The target is a DUF370 domain-containing protein from Bacillota.

Target sequence: MFLHLGNDKLVPLREVIALFDLTETNAALNNDFLQMAKEAGFMIELTDEPVSCVITDKTIYLSPVSCGTLKARAEKRSWGM

Starting minibinder: DPEARADIIEVRVRDPDTGEETYQEVARFRDGKMSPGIRRALKRRLRRLLEQTDDEESKRALREMLAQ

Predicted complex (target, then binder):
């Protein structure tokens, strides 16, 4: 089972650890985390304007797909409910 | 539809610069193997969220995640 992160990127769902919302309200908190992840070399930017951060076992992805949408995709069960 | 047990935790945080309150969604999947570098980065972010959270329920949830 894979989670679609946008920009044609798929990751194995079992590797997904956390989803963080990157929208404007926590800019200072997000900037510190993102800087550390970028310097350590385990970040992949899928877009220039990310709205979510997907943390996996080995990689952190910056995704154009909202946290709410990614959560729905991961659960799959929310279809029709 | 696989029976993935993803626990989604919403944590109330306050922006230290503006005072605005928001909610962060943190998903947890039980079967992930986490590299030491990612674990360190995640724990650092969770500790910072804990510093900005006044809600006892959110603090408890964050502390449980940090114990992993």
């Amino acid at each position: 089972m894979f989670l679609h992160l946008g920009n044609d990127k798929l990751v194995p769902l079992r590797e997904v650890i956390a989803l963080f919302d990157l929208t404007e309200t926590n800019a200072a908190l997000n900037n510190d985390f993102l800087q550390m992840a970028k310097e350590a070399g385990f970040m992949i930017e899928l877009t220039d304007e990310p709205v979510s951060c997907v943390i996996t076992d080995k990689t952190i992805y910056l995704s154009p797909v909202s946290c709410g949408t990614l959560k729905a995709r991961a659960e799959k069960r929310s279809w029709g409910m | 539809d696989p029976e993935a047990r993803a626990d989604i935790i919403e944590v109330r945080v306050r922006d230290p610069d503006t005072g605005e309150e928001t909610y962060q969604e943190v998903a947890r999947f039980r079967d992930g193997k986490m590299s030491p570098g990612i674990r360190r980065a995640l724990k650092r972010r969770l500790r910072r969220l804990l510093e900005q959270t006044d809600d006892e329920e959110s603090k408890r949830a964050l502390r449980e995640m940090l114990a992993q």

All structures and effects on binding described here are computed predictions, and none comes from a laboratory measurement.

## Variant 1: K33Y, I38Q, A41N

With K33Y in a loop and I38Q and A41N in its first helix, the design is a poorer predicted binder. Neither it nor the starting design is placed reliably on the target, so contacts cannot explain the difference. The starting design remains the reference, the best so far.

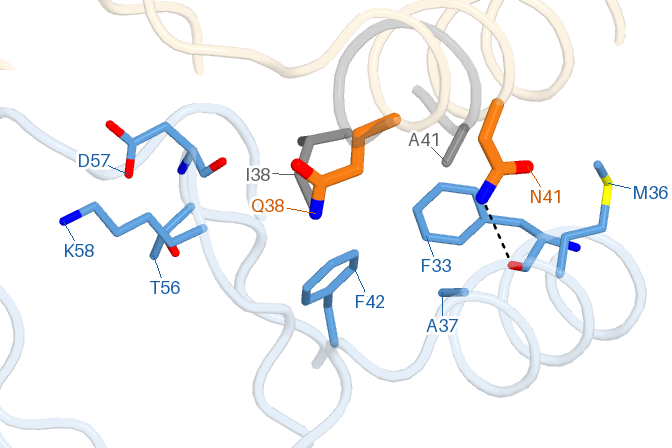
I38Q and A41N near target F33, M36, F42 and K58, with old side chains in gray, new ones in orange and target residues in blue. Here and below, any dashes link polar atoms that lie close in one sampled model; some don't hold up in repeat predictions, and the text doesn't count them.

## Variant 2: A41L

The single swap A41L increases predicted affinity and gives a new reference. The binder now takes a defined position, with L41 against target M36, A37 and F42. Leucine probably anchors the helix by covering a hydrophobic patch that alanine is too short to fill.

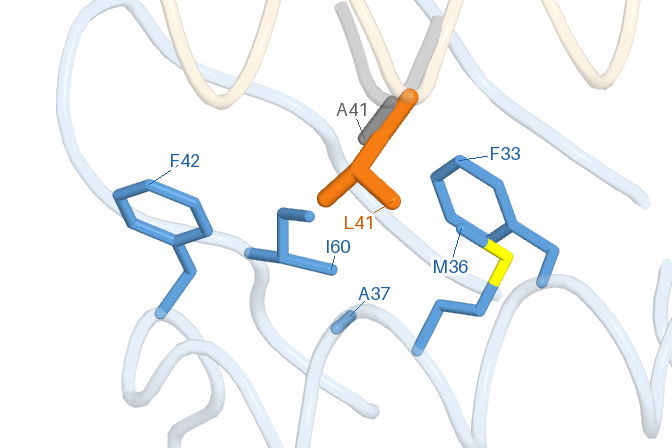
A41L among target F33, M36, A37, F42 and I60.

## Variant 3: L42W

L42W, at the next helix position, leaves predicted affinity about the same and is not kept. Leucine rests against target F20, whereas tryptophan meets target A18 and I55, apparently an even trade of hydrophobic contacts.

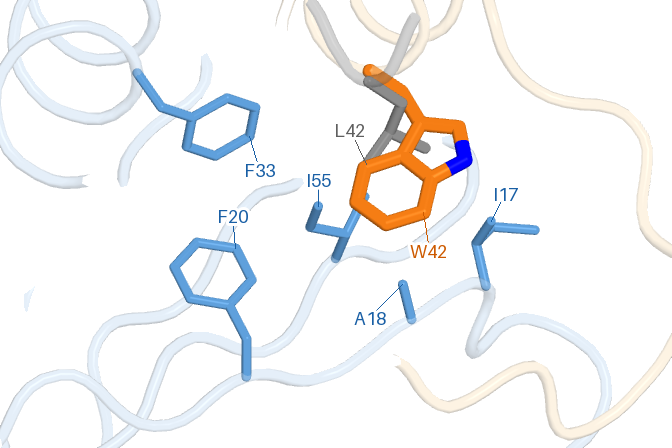
L42W beside target I17, A18, F20, F33 and I55.

## Variant 4: E3Q, E25V, R44V

Combining E3Q, E25V and R44V makes little difference in silico, so the reference stands. On the binder's second strand, position 25 exchanges target C67 for L19 and K71. In the helix, V44 loses arginine's salt bridge to target D32 and most of its contact with M36, while Q3 gives up a faint contact with target R77. Gains and losses may cancel.

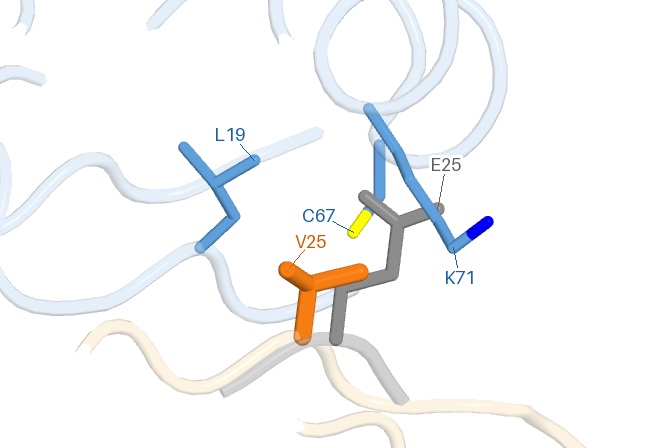
E25V near target L19, C67 and K71, with the old binder overlaid on the new pose.

## Variant 5: I38W

I38W makes the design far less likely to bind, by the model, and is dropped. In the reference, this helix residue nestles among target F42, K58, T59 and I60. With tryptophan there, the binder no longer docks reliably, suggesting that the site cannot accommodate the large, rigid ring.

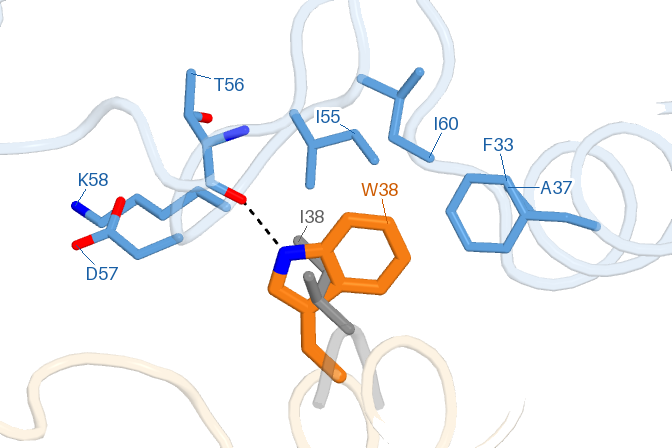
I38W with target F33, A37, I55, K58 and I60.

## Variant 6: K33N, L42W, K59A

The variant carrying K33N, L42W and K59A outperforms the reference in silico and replaces it. Binder loop position 33 goes from grazing target D57 to forming a backbone hydrogen bond with it. W42 contacts target I17 where leucine met F20, and position 59, in the second helix, has no lasting contact either way. Binder F29 also gains target A74, while binder Q52 loses a hydrogen bond to target N26. Since L42W alone is neutral, the benefit seems to need at least one of the other swaps.

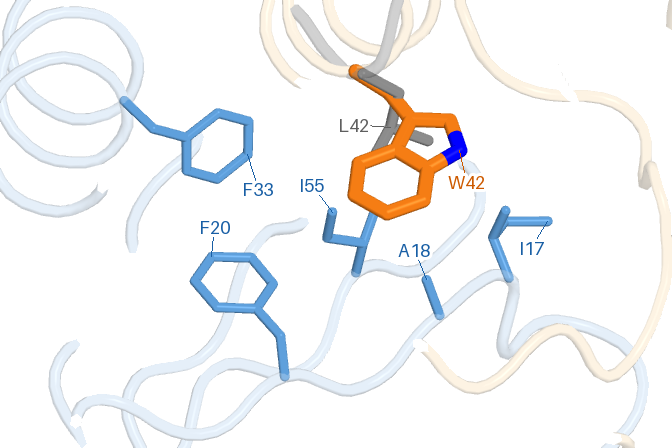
L42W surrounded by target I17, A18, F20, F33 and I55.

## Variant 7: E25T, A27V, D31R, R45Y

Together, E25T, A27V, D31R and R45Y yield a better predicted binder, and all are carried forward. Position 25 leaves target C67 to pair its backbone with target D21. V27 keeps alanine's backbone pairing with target L19 and also reaches K71. Y45 preserves arginine's contacts with target F20, L29 and F33 and its hydrogen bond to N30, adding packing against N30. Position 31 still only brushes target I17.

Binder A6, Y23 and Q24 gain hydrogen bonds to target E75, N26 and D21 respectively, while binder S35 loses one to target D57. Longer strand pairing is a plausible cause of the gain, though no swap is isolated.

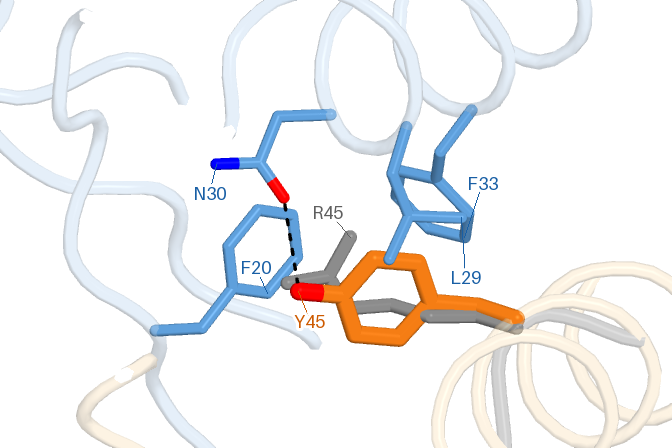
R45Y alongside target F20, L29, N30 and F33.

## Variant 8: R5E, A6I, Q24M

With R5E, A6I and Q24M, predicted affinity decreases, and the reference is retained. Binder Q24 hydrogen-bonds to target D21, N26 and N30; methionine lacks the amide for this and leans on target F20 instead. Binder T22, Y23 and T25 lose hydrogen bonds too. I6 meets target A74 in place of a backbone bond to E75, and E5 loses a marginal contact with target E75. The broken polar network may be the main cost.

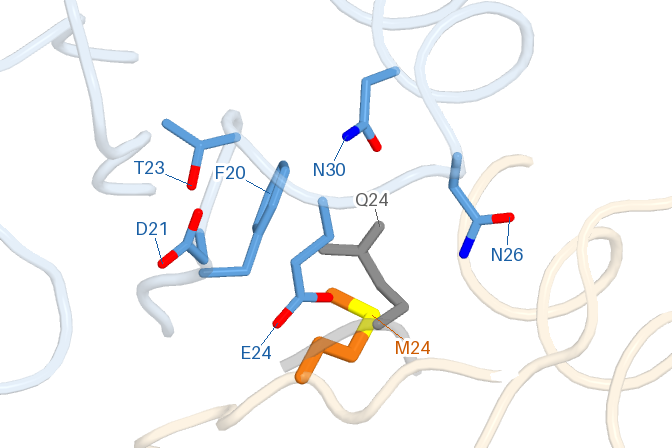
Q24M near target F20, D21, N26 and N30.

## Variant 9: T22S

T22S is about as likely to bind as the reference, by the model, and is set aside. On the second strand, threonine lies against target T25 and hydrogen-bonds to N26. Serine bonds to target T25 instead, which may offset both that loss and the loss of binder Y23's backbone bond to target N26.

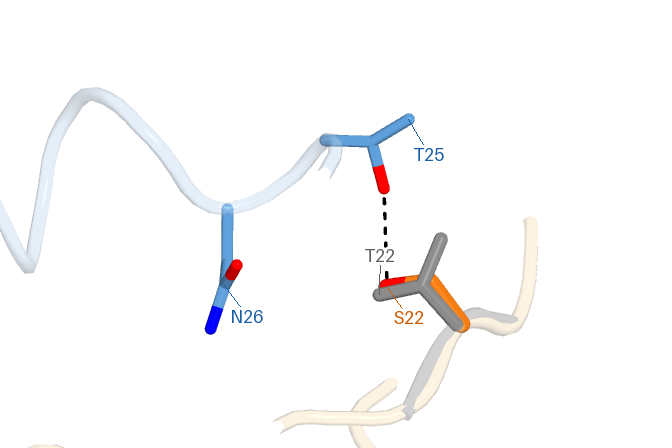
T22S next to target T25 and N26.

## Variant 10: A6P, I8L, Y23F

A6P, I8L and Y23F increase predicted affinity, and this variant becomes the reference. P6 replaces a backbone hydrogen bond to target E75 with packing against K71 and E75. Position 8, on the first strand, still contacts target K71, and position 23 keeps its backbone bond to target N26. Proline may stiffen its loop while covering the nonpolar stems of the target's charged side chains.

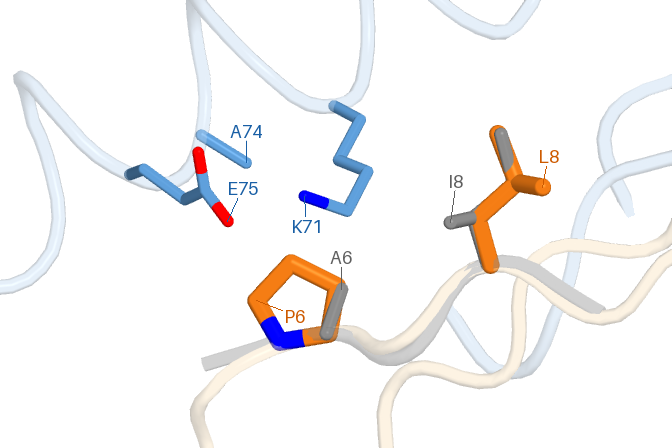
A6P and I8L beside target K71, A74 and E75.

## Variant 11: F23W, M34Y, L49W

The combination of F23W, M34Y and L49W underperforms in silico and is discarded. W23 loses the backbone bond to target N26, and W49 contacts target F20 instead of L29. Binder T22 and Q24 lose hydrogen bonds to target N26 and D21, although loop residue Y34 keeps target I17 and adds D57. The bulky tryptophans may disturb the fit of the second strand.

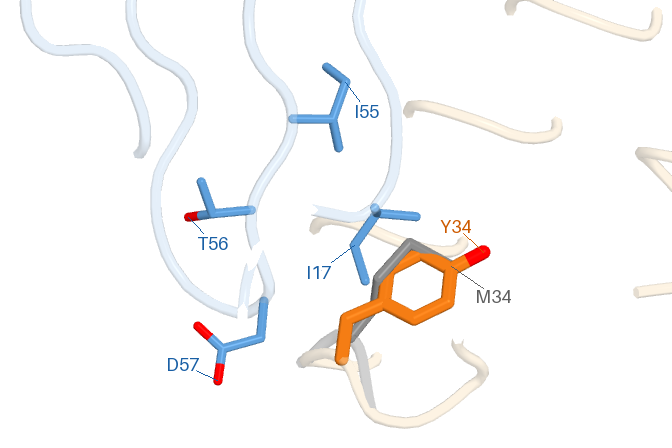
M34Y with target I17, I55, T56 and D57.

## Variant 12: F23Y

Restoring tyrosine with F23Y leaves predicted affinity essentially unchanged, so F23 stays. The backbone bond to target N26 fades to a light touch, while binder S35 gains a bond to the backbone of target D57. Either ring seems acceptable, which points to A6P, I8L or both as the source of the gain in variant 10.

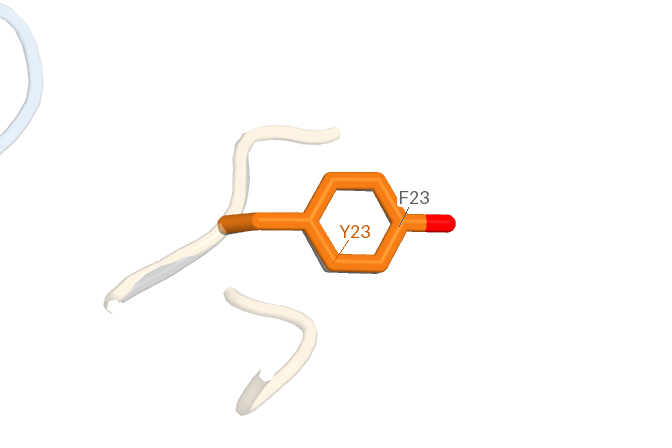
F23Y, with no target residue near enough to be drawn.

## Variant 13: R28N, R30A, S35K, R44I

R28N, R30A, S35K and R44I give a comparable predicted binder, and none is adopted. A30 loses hydrogen bonds to target R14 and I17, but binder R31 picks up the backbone of target L13 and R14, perhaps compensating. K35 retains backbone pairing with target D57 and adds contact with K58. I44 gives up the salt bridge to target D32, and position 28 still only skims target I17.

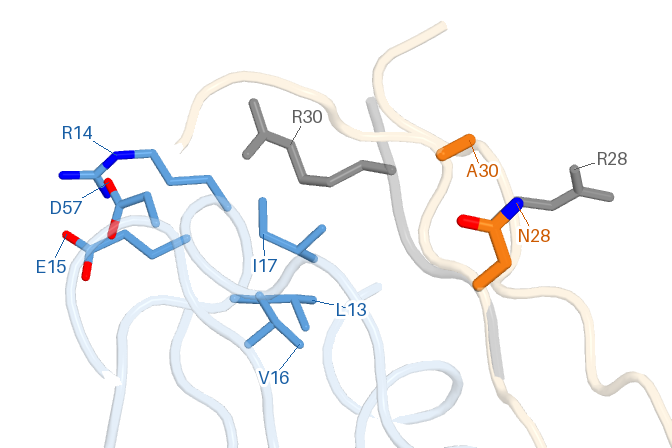
R30A and R28N near target L13, R14 and I17.

## Variant 14: R30K, L41V, L49R

After R30K, L41V and L49R, the design is less likely to bind, by the model, and the reference holds. K30 lets go of target R14 and I17. The shorter V41 keeps target F33, M36 and F42 but misses A37. R49 stays on target L29 and adds a hydrogen bond to N30. Binder T25 and R31 also gain bonds, but binder F23 and Q24 lose bonds to target N26 and D21. Any of these losses could contribute.

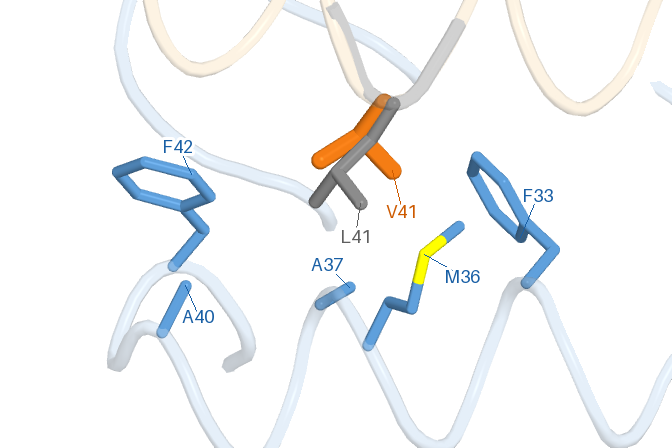
L41V facing target F33, M36, A37 and F42.

## Variant 15: R48Q

The helix swap R48Q performs on a par with the reference in silico and is not retained. Glutamine keeps the contact with target L29 but cannot form arginine's salt bridge to target D32, so that charge pair appears dispensable.

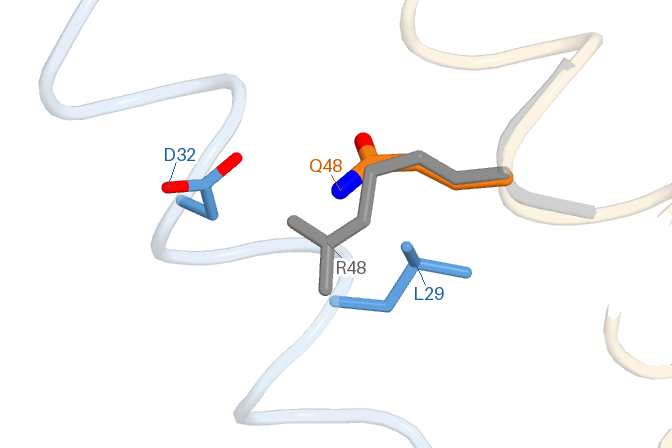
R48Q beside target L29 and D32.

## Variant 16: T25L, L41F, R44K, L49I

With T25L, L41F, R44K and L49I, predicted affinity decreases sharply, and the swaps are dropped. The binder shifts on the target. L25 abandons backbone pairing with target D21 for contact with F20, and F41 reaches target A40 instead of A37. K44 lacks the salt bridge to target D32, and I49 scarcely reaches target L29. Binder P6 and L8 come away from target K71. Despite some new contacts, the altered side-chain shapes seem to push the interface out of alignment, with no single swap clearly responsible.

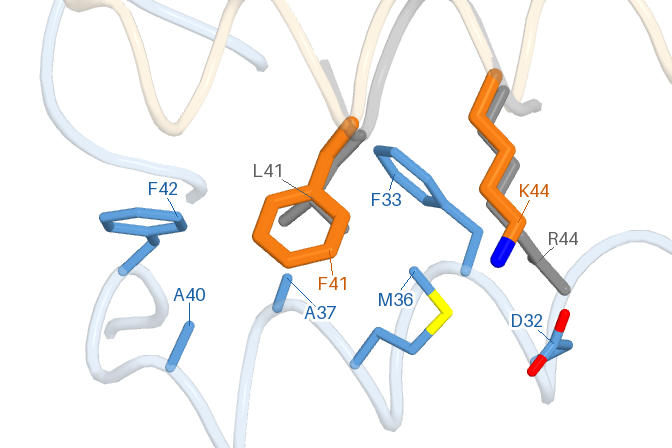
L41F and R44K near target D32, F33, M36, A37, A40 and F42.

## Variant 17: P6D, L8K, R48Y, Q52E

P6D, L8K, R48Y and Q52E produce a poorer predicted binder and are not kept. D6 loses proline's contacts with target K71 and E75, while K8 puts a positive charge against target K71. Y48 stays on target L29 without the salt bridge to D32, and E52 contacts target L29 more fully than glutamine does. Because losing that bridge is tolerated in variant 15, the new charges at positions 6 and 8 are plausible causes.

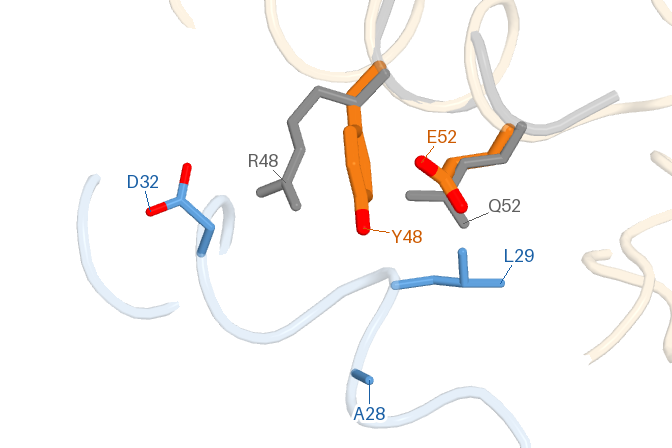
R48Y and Q52E alongside target A28, L29 and D32.

## The resulting design

The best design is variant 10, a far better predicted binder than the start, with a confidently modelled interface. It carries A6P, I8L, Y23F, E25T, A27V, D31R, K33N, A41L, L42W, R45Y and K59A.

Final sequence: DPEARPDLIEVRVRDPDTGEETFQTVVRFRRGNMSPGIRRLWKRYLRRLLEQTDDEESARALREMLAQ

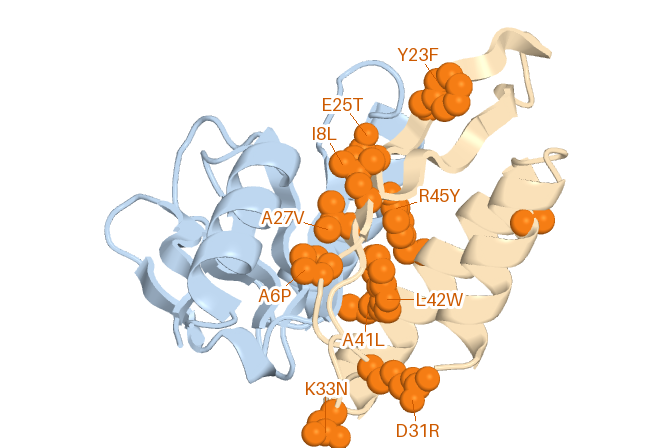
The whole final complex, with the target in pale blue, the binder in pale orange and side chains that differ from the start as orange spheres.

## What the predictions favor

The predictions favor a binder helix with well-sized hydrophobic side chains. Binder L41, the only swap to raise predicted affinity alone, covers target F33, M36, A37 and F42, while binder I38 fits beside target F42 and I60. Binder W42 and Y45 share target F20 and F33, and binder L49 rests on target L29.

They also favor backbone pairing along target I17, L19 and D21, supplied by binder F29, R30, V27 and T25. Binder F29 and V27 add hydrophobic packing, and the amide of binder Q24 links target D21, N26 and N30. Nonpolar binder P6 and L8 appear to suit the target helix around K71.

There is latitude for serine at binder position 22 and tyrosine at 23, and either salt bridge to target D32 can be lost individually. The clearest thing to avoid is tryptophan at binder position 38. On weaker evidence from combined swaps, the predictions also disfavor resizing binder L41, replacing L49, adding charges at 6 and 8, and changes at 23 to 25 that break the hydrogen-bond network around target D21 and N26.